# Fitting a helical minibinder to a bacteriocin's strands

How can a small helical protein grip a surface that mixes aromatic rings and aliphatic side chains with polar and charged groups? Covering the oily parts is favorable, but any polar group buried along with them gives up water and needs a new partner. That is the problem posed by the strands and loops of this target, a lactococcin 972 family bacteriocin from an unclassified Frigoribacterium.

Target sequence: MKKTMTTAASAAAALTLAGALLVPTSASAAEPTPAGVEHAVSGSALVPADRLGLLTTEIKEGGQWTYGVDNGLYSNYWHKHRSHGSSVINGNGQKNSSSDVRGGLWSHSRINKTIAGNTAYWRIR

Starting minibinder, 65 residues: MSKRDLRRLMRAVGQMVVDDQKRRADAGLDTNGDGESSPTEAIASPMMAIIWDAYDEEEAREALQ

The predicted pose of the binder on its target:
């Protein structure tokens, strides 16, 4: 039996911010699906730059997608079972994309935000 | 726990992950999900799995009504 004993569990789980402002702007501009993947699913959302930097949390295809702008543009996705990832593209066309990660792990992506045109993506492989 | 409570917990885990990313970005560290783990990520993944299992059970119960 293995235990992860070197993990510093200093997580401050006292997140009391009740950002109940959930106005996800859904744009249908999906990231292209890789050829030959029948079960690949993906989605995106435009992230308004004039929000207060509150993050949005949604359940997408059996996983949790947390995304938005703060000190940058973020897209994080977690799926228990499927290989998955996330990506961000800002209004200058700059892109950053996570590797595909195994089920049970968080996928992370971050880039500098722009005044407009910030888009977050999630994907399942 | 109710589905609403479990959703709140899942949101809190997601916020923990973002807060860690913000700290790493401010320090000039890697913030992409490329298999690297921070102490926060090492906790956040199994924590999410536990909460998700409970949430999935509630979803299954609702789907049978």
């Amino acid at each position: 039996m293995k235990k992860t004993m070197t993990t510093a569990a200093s997580a401050a789980a006292a997140l009391t911010l009740a950002g109940a402002l959930l106005v996800p702007t859904s744009a249908s501009a999906a990231e292209p699906t890789p050829a030959g993947v029948e079960h690949a699913v993906s989605g995106s959302a435009l992230v308004p730059a004039d929000r207060l930097g509150l993050l949005t949390t949604e359940i997408k295809e059996g996983g949790q997608w947390t995304y938005g702008v703060d000190n940058g543009l973020y897209s994080n996705y977690w799926h228990k079972h499927r290989s998955h990832g996330s990506s961000v593209i800002n209004g200058n066309g700059q892109k950053n994309s996570s590797s595909d990660v195994r089920g049970g792990l968080w996928s992370h992506s971050r880039i500098n935000k722009t005044i407009a045109g910030n888009t977050a993506y999630w994907r399942i492989r | 726990m109710s589905k609403r409570d479990l959703r709140r917990l899942m949101r809190a885990v997601g916020q923990m992950v973002v807060d860690d990313q913000k700290r790493r970005a401010d320090a000039g560290l890697d913030t992409n999900g490329d298999g690297e783990s921070s102490p926060t990520e090492a906790i956040a993944s199994p924590m999410m799995a536990i909460i998700w299992d409970a949430y999935d059970e509630e979803e299954a119960r609702e789907a049978l009504q």

Every structure and effect described here comes from computational prediction rather than measurement.

## R61K

What happens when lysine replaces arginine in the binder's helix 3?

Result: Predicted affinity stays about the same. Neither residue makes lasting contact with the target, and both are positive. A new backbone hydrogen bond from binder T31 to target H108 brings no evident benefit, so R61 stays.

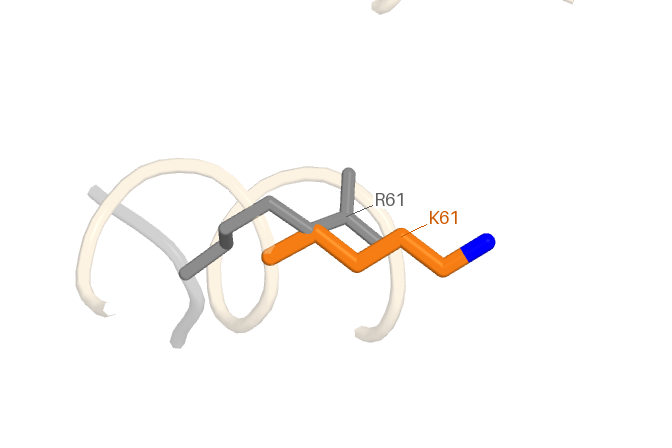
R61K, with the old side chain gray and the new one orange; target residues, blue in other close-ups, are too distant to be drawn. Here and below, any dashes link polar atoms that lie close in one sampled model; the text follows the consensus of the predictions, so the two can differ.

## M10L+P39K+M48I+W52Q

How does the starting design respond to one change in helix 1 and three in helix 2?

Result: Predicted affinity decreases sharply, and the mutant is dropped. Binder W52 lies against target I59, G62, G63 and W78, whereas glutamine only grazes G62 and Q64. Binder position 48 loses target Q64, and binder S45 releases target L105 and W106. Binder L10 meets target I59 and Q64, while position 39 stays unengaged. Losing the aromatic ring is a plausible cause, but no change is isolated.

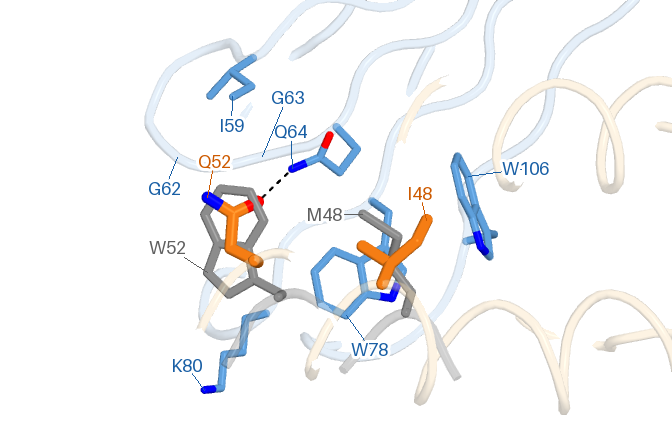
W52Q and M48I beside target I59, Q64, W78 and W106.

## S45N

Does it matter whether helix 2 carries serine or asparagine here?

Result: Predicted affinity increases, making this the best design so far. Both residues rest against target L105 and hydrogen-bond to the backbone of target W106, and binder M10 now also leans on target Q64. The longer amide may reach the loop more comfortably, though the similar contacts leave the reason open.

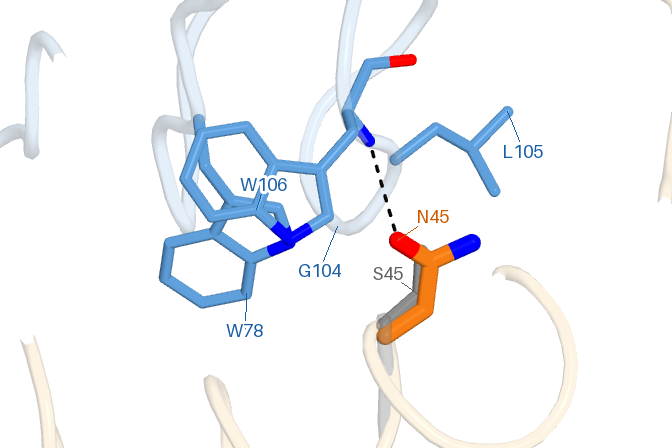
S45N near target W78, G104, L105 and W106.

## M10L

With N45 in place, what does leucine do at position 10 of helix 1?

Result: There is little change in predicted affinity. Leucine gives up methionine's packing against target Q64 but keeps the backbone hydrogen bond to it, and binder Y55 leaves target I59. These losses seem tolerable here, and M10 is retained.

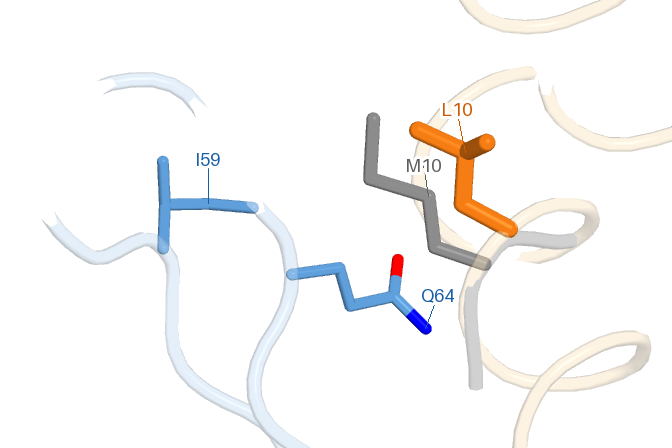
M10L beside target I59 and Q64.

## Y55Q

What follows when a tyrosine in a binder loop becomes glutamine?

Result: Predicted affinity holds roughly level, so Y55 stays. The ring rests on target I59, which glutamine only brushes. Other contacts shift both ways and may cancel: binder V13 gains target W106, for example, while binder A49 loses target W78.

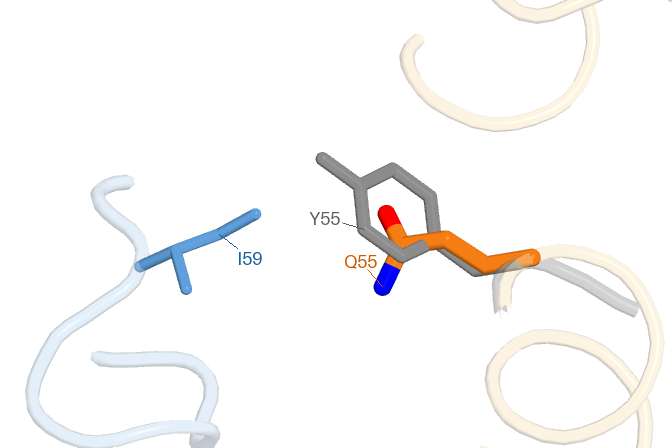
Y55Q next to target I59.

## Q21L+D26Y+M48T+Y55L

What is the effect of changing helix 1, helix 2 and the following loop together?

Result: A large decrease in predicted affinity rules this mutant out. It cannot be placed reliably on the target, so its contacts are unknown. The changes remove side chains that hydrogen-bond to target N76 and N71, shorten the methionine lying against target Q64, W78 and W106, and replace the ring on target I59. Any of these could contribute.

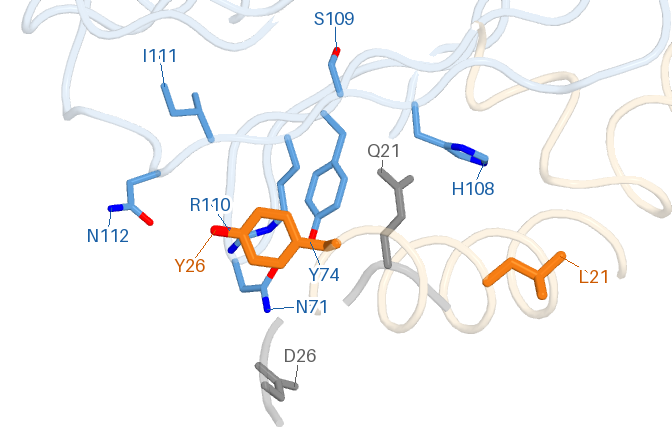
Q21L and D26Y, laid onto the earlier design's pose, near target N71, Y74, H108 and R110.

## K22P

How does helix 1 respond to proline in place of lysine?

Result: Predicted affinity decreases, and K22 is kept. Lysine lies along target Y74 and forms a salt bridge with target D70, while proline has no charge and makes only glancing contact. Binder A25 and T31 also lose target R110, and binder D26 loses its hydrogen bond to target N71. Proline lacks a backbone NH, so it may also distort the helix.

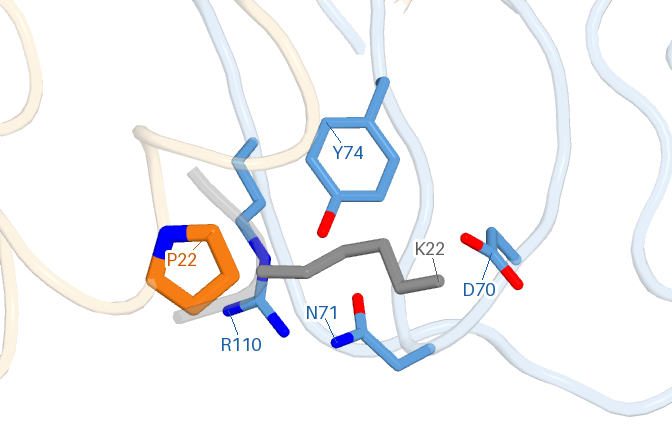
K22P among target D70, N71, Y74 and R110.

## G14I+Q21Y+K22N+N45Y

What if three positions in helices 1 and 2 grow bulkier while K22 becomes asparagine?

Result: Predicted affinity decreases greatly, and none of the changes is kept. No dependable binding arrangement emerges. The replaced binder side chains had supplied polar links to target N76, D70 and the W106 backbone, and isoleucine may crowd the space beside target T66. The blame cannot be divided among them.

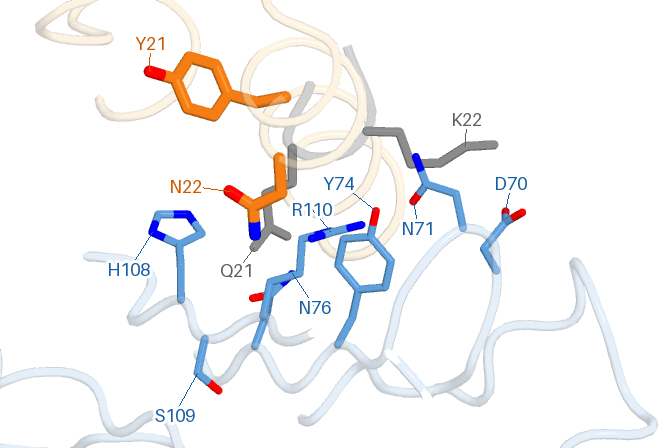
Q21Y and K22N, overlaid on the earlier design's pose, with target D70, Y74, N76 and H108.

## D53E

Does lengthening an acidic side chain in helix 2 make a difference?

Result: Predicted affinity is essentially unchanged, and D53 remains. Aspartate forms a salt bridge with target K80, which glutamate scarcely contacts. The pair seems to contribute little, as is common when water competes for both charges.

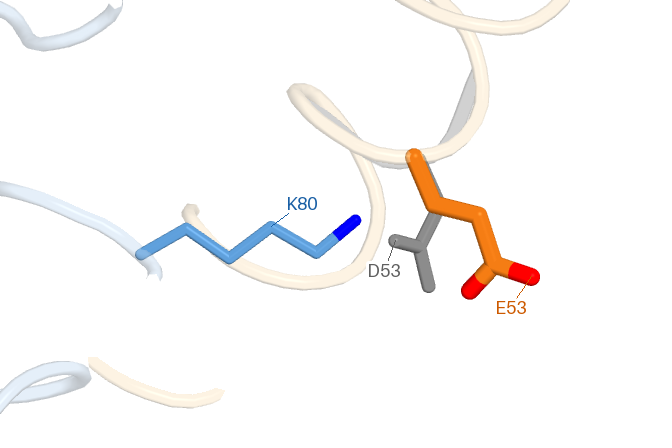
D53E beside target K80.

## G14N

What happens when a glycine in helix 1 acquires an amide side chain?

Result: Predicted affinity decreases, so glycine stays. G14 only skims target Q64, T66 and W106, whereas asparagine presses against them and hydrogen-bonds to target T57 and T66. However, binder M10 and N32 lose their hydrogen bonds to target Q64 and N96, and binder V18 leaves target Y74. The added bulk probably disturbs the wider fit.

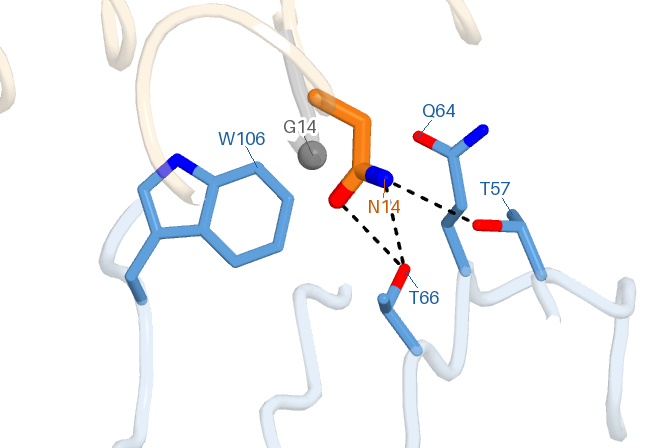
G14N facing target T57, Q64, T66 and W106.

## R11K+D34N+I50V+W52F

How do four conservative changes across helix 1, helix 2 and their connecting loop add up?

Result: Together they increase predicted affinity, and all four enter the best design so far. Binder D34 hardly reaches target S99, but N34 hydrogen-bonds to it and to the target H108 backbone while touching target V101. Binder F52 keeps tryptophan's partners and adds target Q64, and binder M10 gains target I59. Binder position 11 still meets target T57, and position 50 has no stable contact. N34 and F52 look the likeliest contributors, though this mutant cannot separate them.

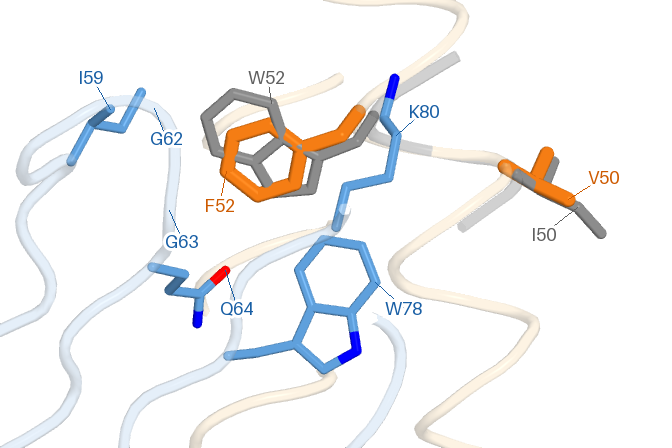
W52F and I50V with target I59, G62, G63, Q64 and W78.

## M10L in the new background

What does leucine do at position 10 now that those four changes are present?

Result: This time predicted affinity decreases, and M10 stays. Methionine here lies against target I59 as well as Q64, while leucine retains only the backbone hydrogen bond to Q64. Binder N34 also loses target V101. The same change may cost more because methionine has more packing to lose.

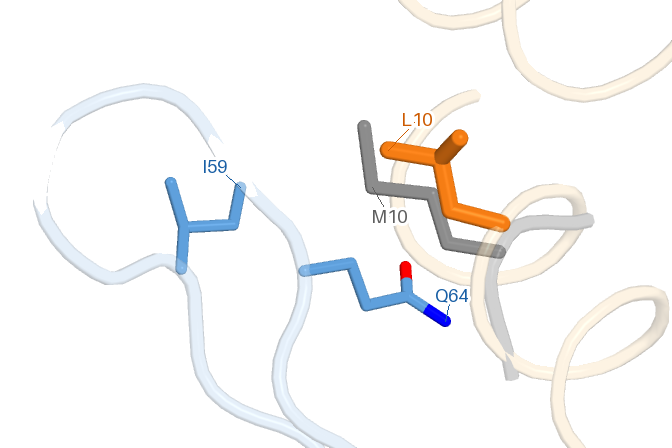
M10L in the new background, with target I59 and Q64.

## G14A+V18I+N32E+F52Y

What comes of slightly enlarging four residues across helix 1, the following loop and helix 2?

Result: Predicted affinity barely moves, and the mutant is not adopted. Binder A14 fits against target T66 and W106, and binder I18 keeps valine's partners, target L55 and Y74. Binder E32 touches target N96 without the former hydrogen bond. Binder Y52 keeps target W78 and hydrogen-bonds to target Q64 but leaves target I59, which binder E57 and A60 now reach. Gains and losses may balance.

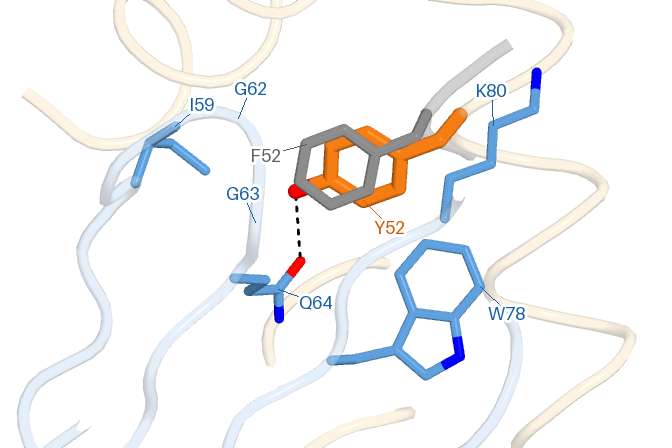
F52Y near target I59, Q64 and W78.

## K11P+N45V+F52M+Y55M

How does a proline in helix 1 combine with a valine and two methionines further along?

Result: The decrease in predicted affinity is steep, and the mutant is discarded. Binder V45 cannot make asparagine's hydrogen bond to the target W106 backbone. Binder M52 retains only target W78, and binder M55 just brushes target I59. Binder P11 still meets target T57 but may strain its helix. Several of these effects could be responsible.

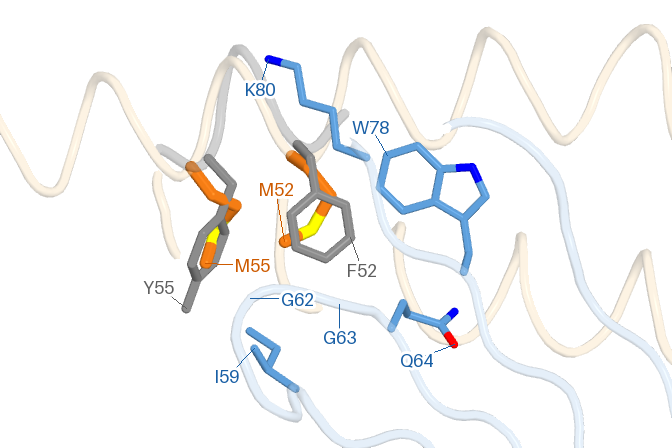
F52M and Y55M beside target I59, G62, Q64 and W78.

## E41K

What does reversing a charge in helix 2 do?

Result: It decreases predicted affinity, so E41 is kept. Glutamate both touches and hydrogen-bonds to target H108, while lysine only touches it. Binder N34 also loses its hydrogen bond to target S99. The histidine appears to prefer an acceptor here, a role lysine's ammonium group cannot fill.

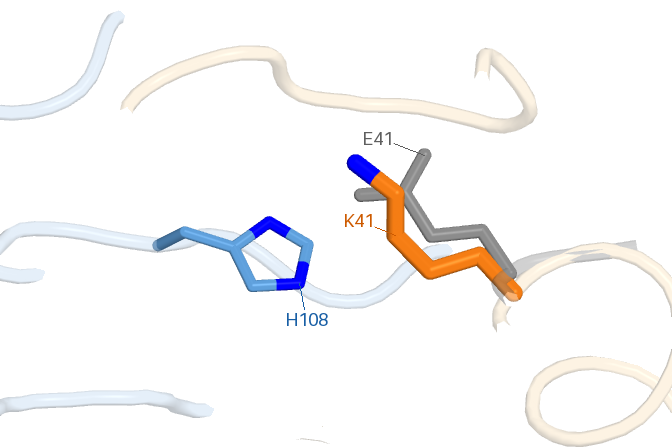
E41K next to target H108.

## F52W

What if position 52 in helix 2 alone returns to tryptophan?

Result: With the larger ring, predicted affinity decreases, and F52 stays. Tryptophan covers target I59, G62, G63 and W78 but misses Q64. Binder M10, K11 and N34 lose contacts with target I59, T57 and S99, respectively. This reversal isolates a benefit of phenylalanine, perhaps because its smaller ring lets the binder settle better.

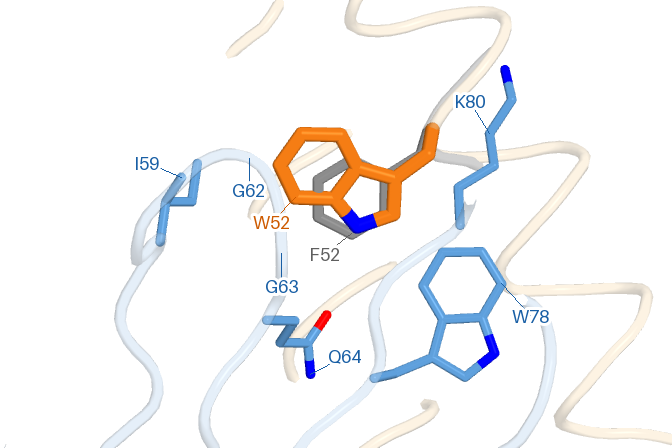
F52W among target I59, G62, G63, Q64 and W78.

## M48Y

How does tyrosine compare with methionine in helix 2?

Result: Predicted affinity decreases by a wide margin, and M48 remains. Methionine nestles against target Q64, W78 and W106. Tyrosine adds a hydrogen bond to Q64 but loses W106, and contacts shift along the binder loop from T31 to N34. A flexible nonpolar chain probably follows the two tryptophans in a way that a rigid ring cannot.

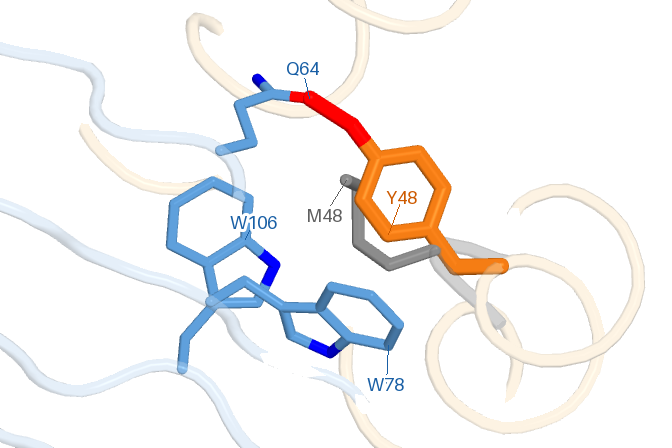
M48Y with target Q64, W78 and W106.

## A60L

What happens when an alanine in helix 3 grows into leucine?

Result: Predicted affinity increases, and L60 joins the best design so far. Alanine makes no lasting contact, whereas leucine reaches target I59. Binder V13, V17 and N32 gain contacts with target W106, N76 and S97, while binder M10, K11 and F52 lose target I59, T57 and G62, respectively. Covering the isoleucine from helix 3 plausibly explains the gain, though these shifts may share in it.

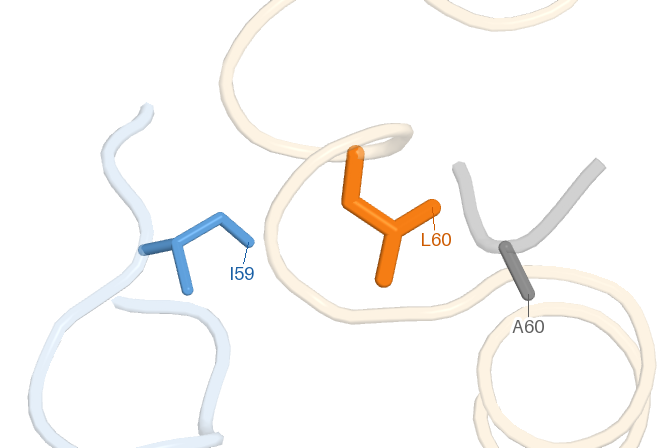
A60L beside target I59, with the old binder laid onto the new pose.

## The design with R11K+D34N+S45N+I50V+W52F+A60L

The overall best design has a confidently modelled interface and a large increase in predicted affinity over the start.

Final sequence: MSKRDLRRLMKAVGQMVVDDQKRRADAGLDTNGNGESSPTEAIANPMMAVIFDAYDEEELREALQ

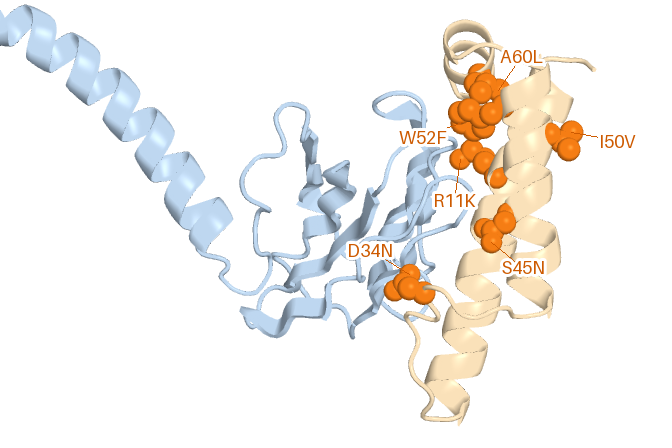
The whole final complex, with the target pale blue, the binder pale orange and side chains that differ from the start as orange spheres.

## What this target wants from a binder

The predictions favor well-sized nonpolar side chains over the target's I59, W78 and W106. On the binder, that means flexible methionine at 48, phenylalanine rather than tryptophan at 52, and leucine at 60. Methionine at 10 matches or beats leucine, depending on the background. Binder V13, V17 and V18 extend the cover across target W106, L55 and Y74.

Around this core, the predictions favor matched polar partners: binder K22 for target D70, binder E41 for target H108, and binder N45 for the target W106 backbone. Binder Q21 and N34 hydrogen-bond to target N76 and H108, although neither is tested alone. Binder positions 53, 55 and 61 tolerate the single changes tried.

The predictions argue against proline at binder position 22, lysine at 41 and tyrosine at 48. Both mutants without an aromatic ring at 52 fare badly, though each carries other changes. Position 14 seems best kept small: alanine is tolerated in combination, while asparagine lowers predicted affinity despite its new hydrogen bonds.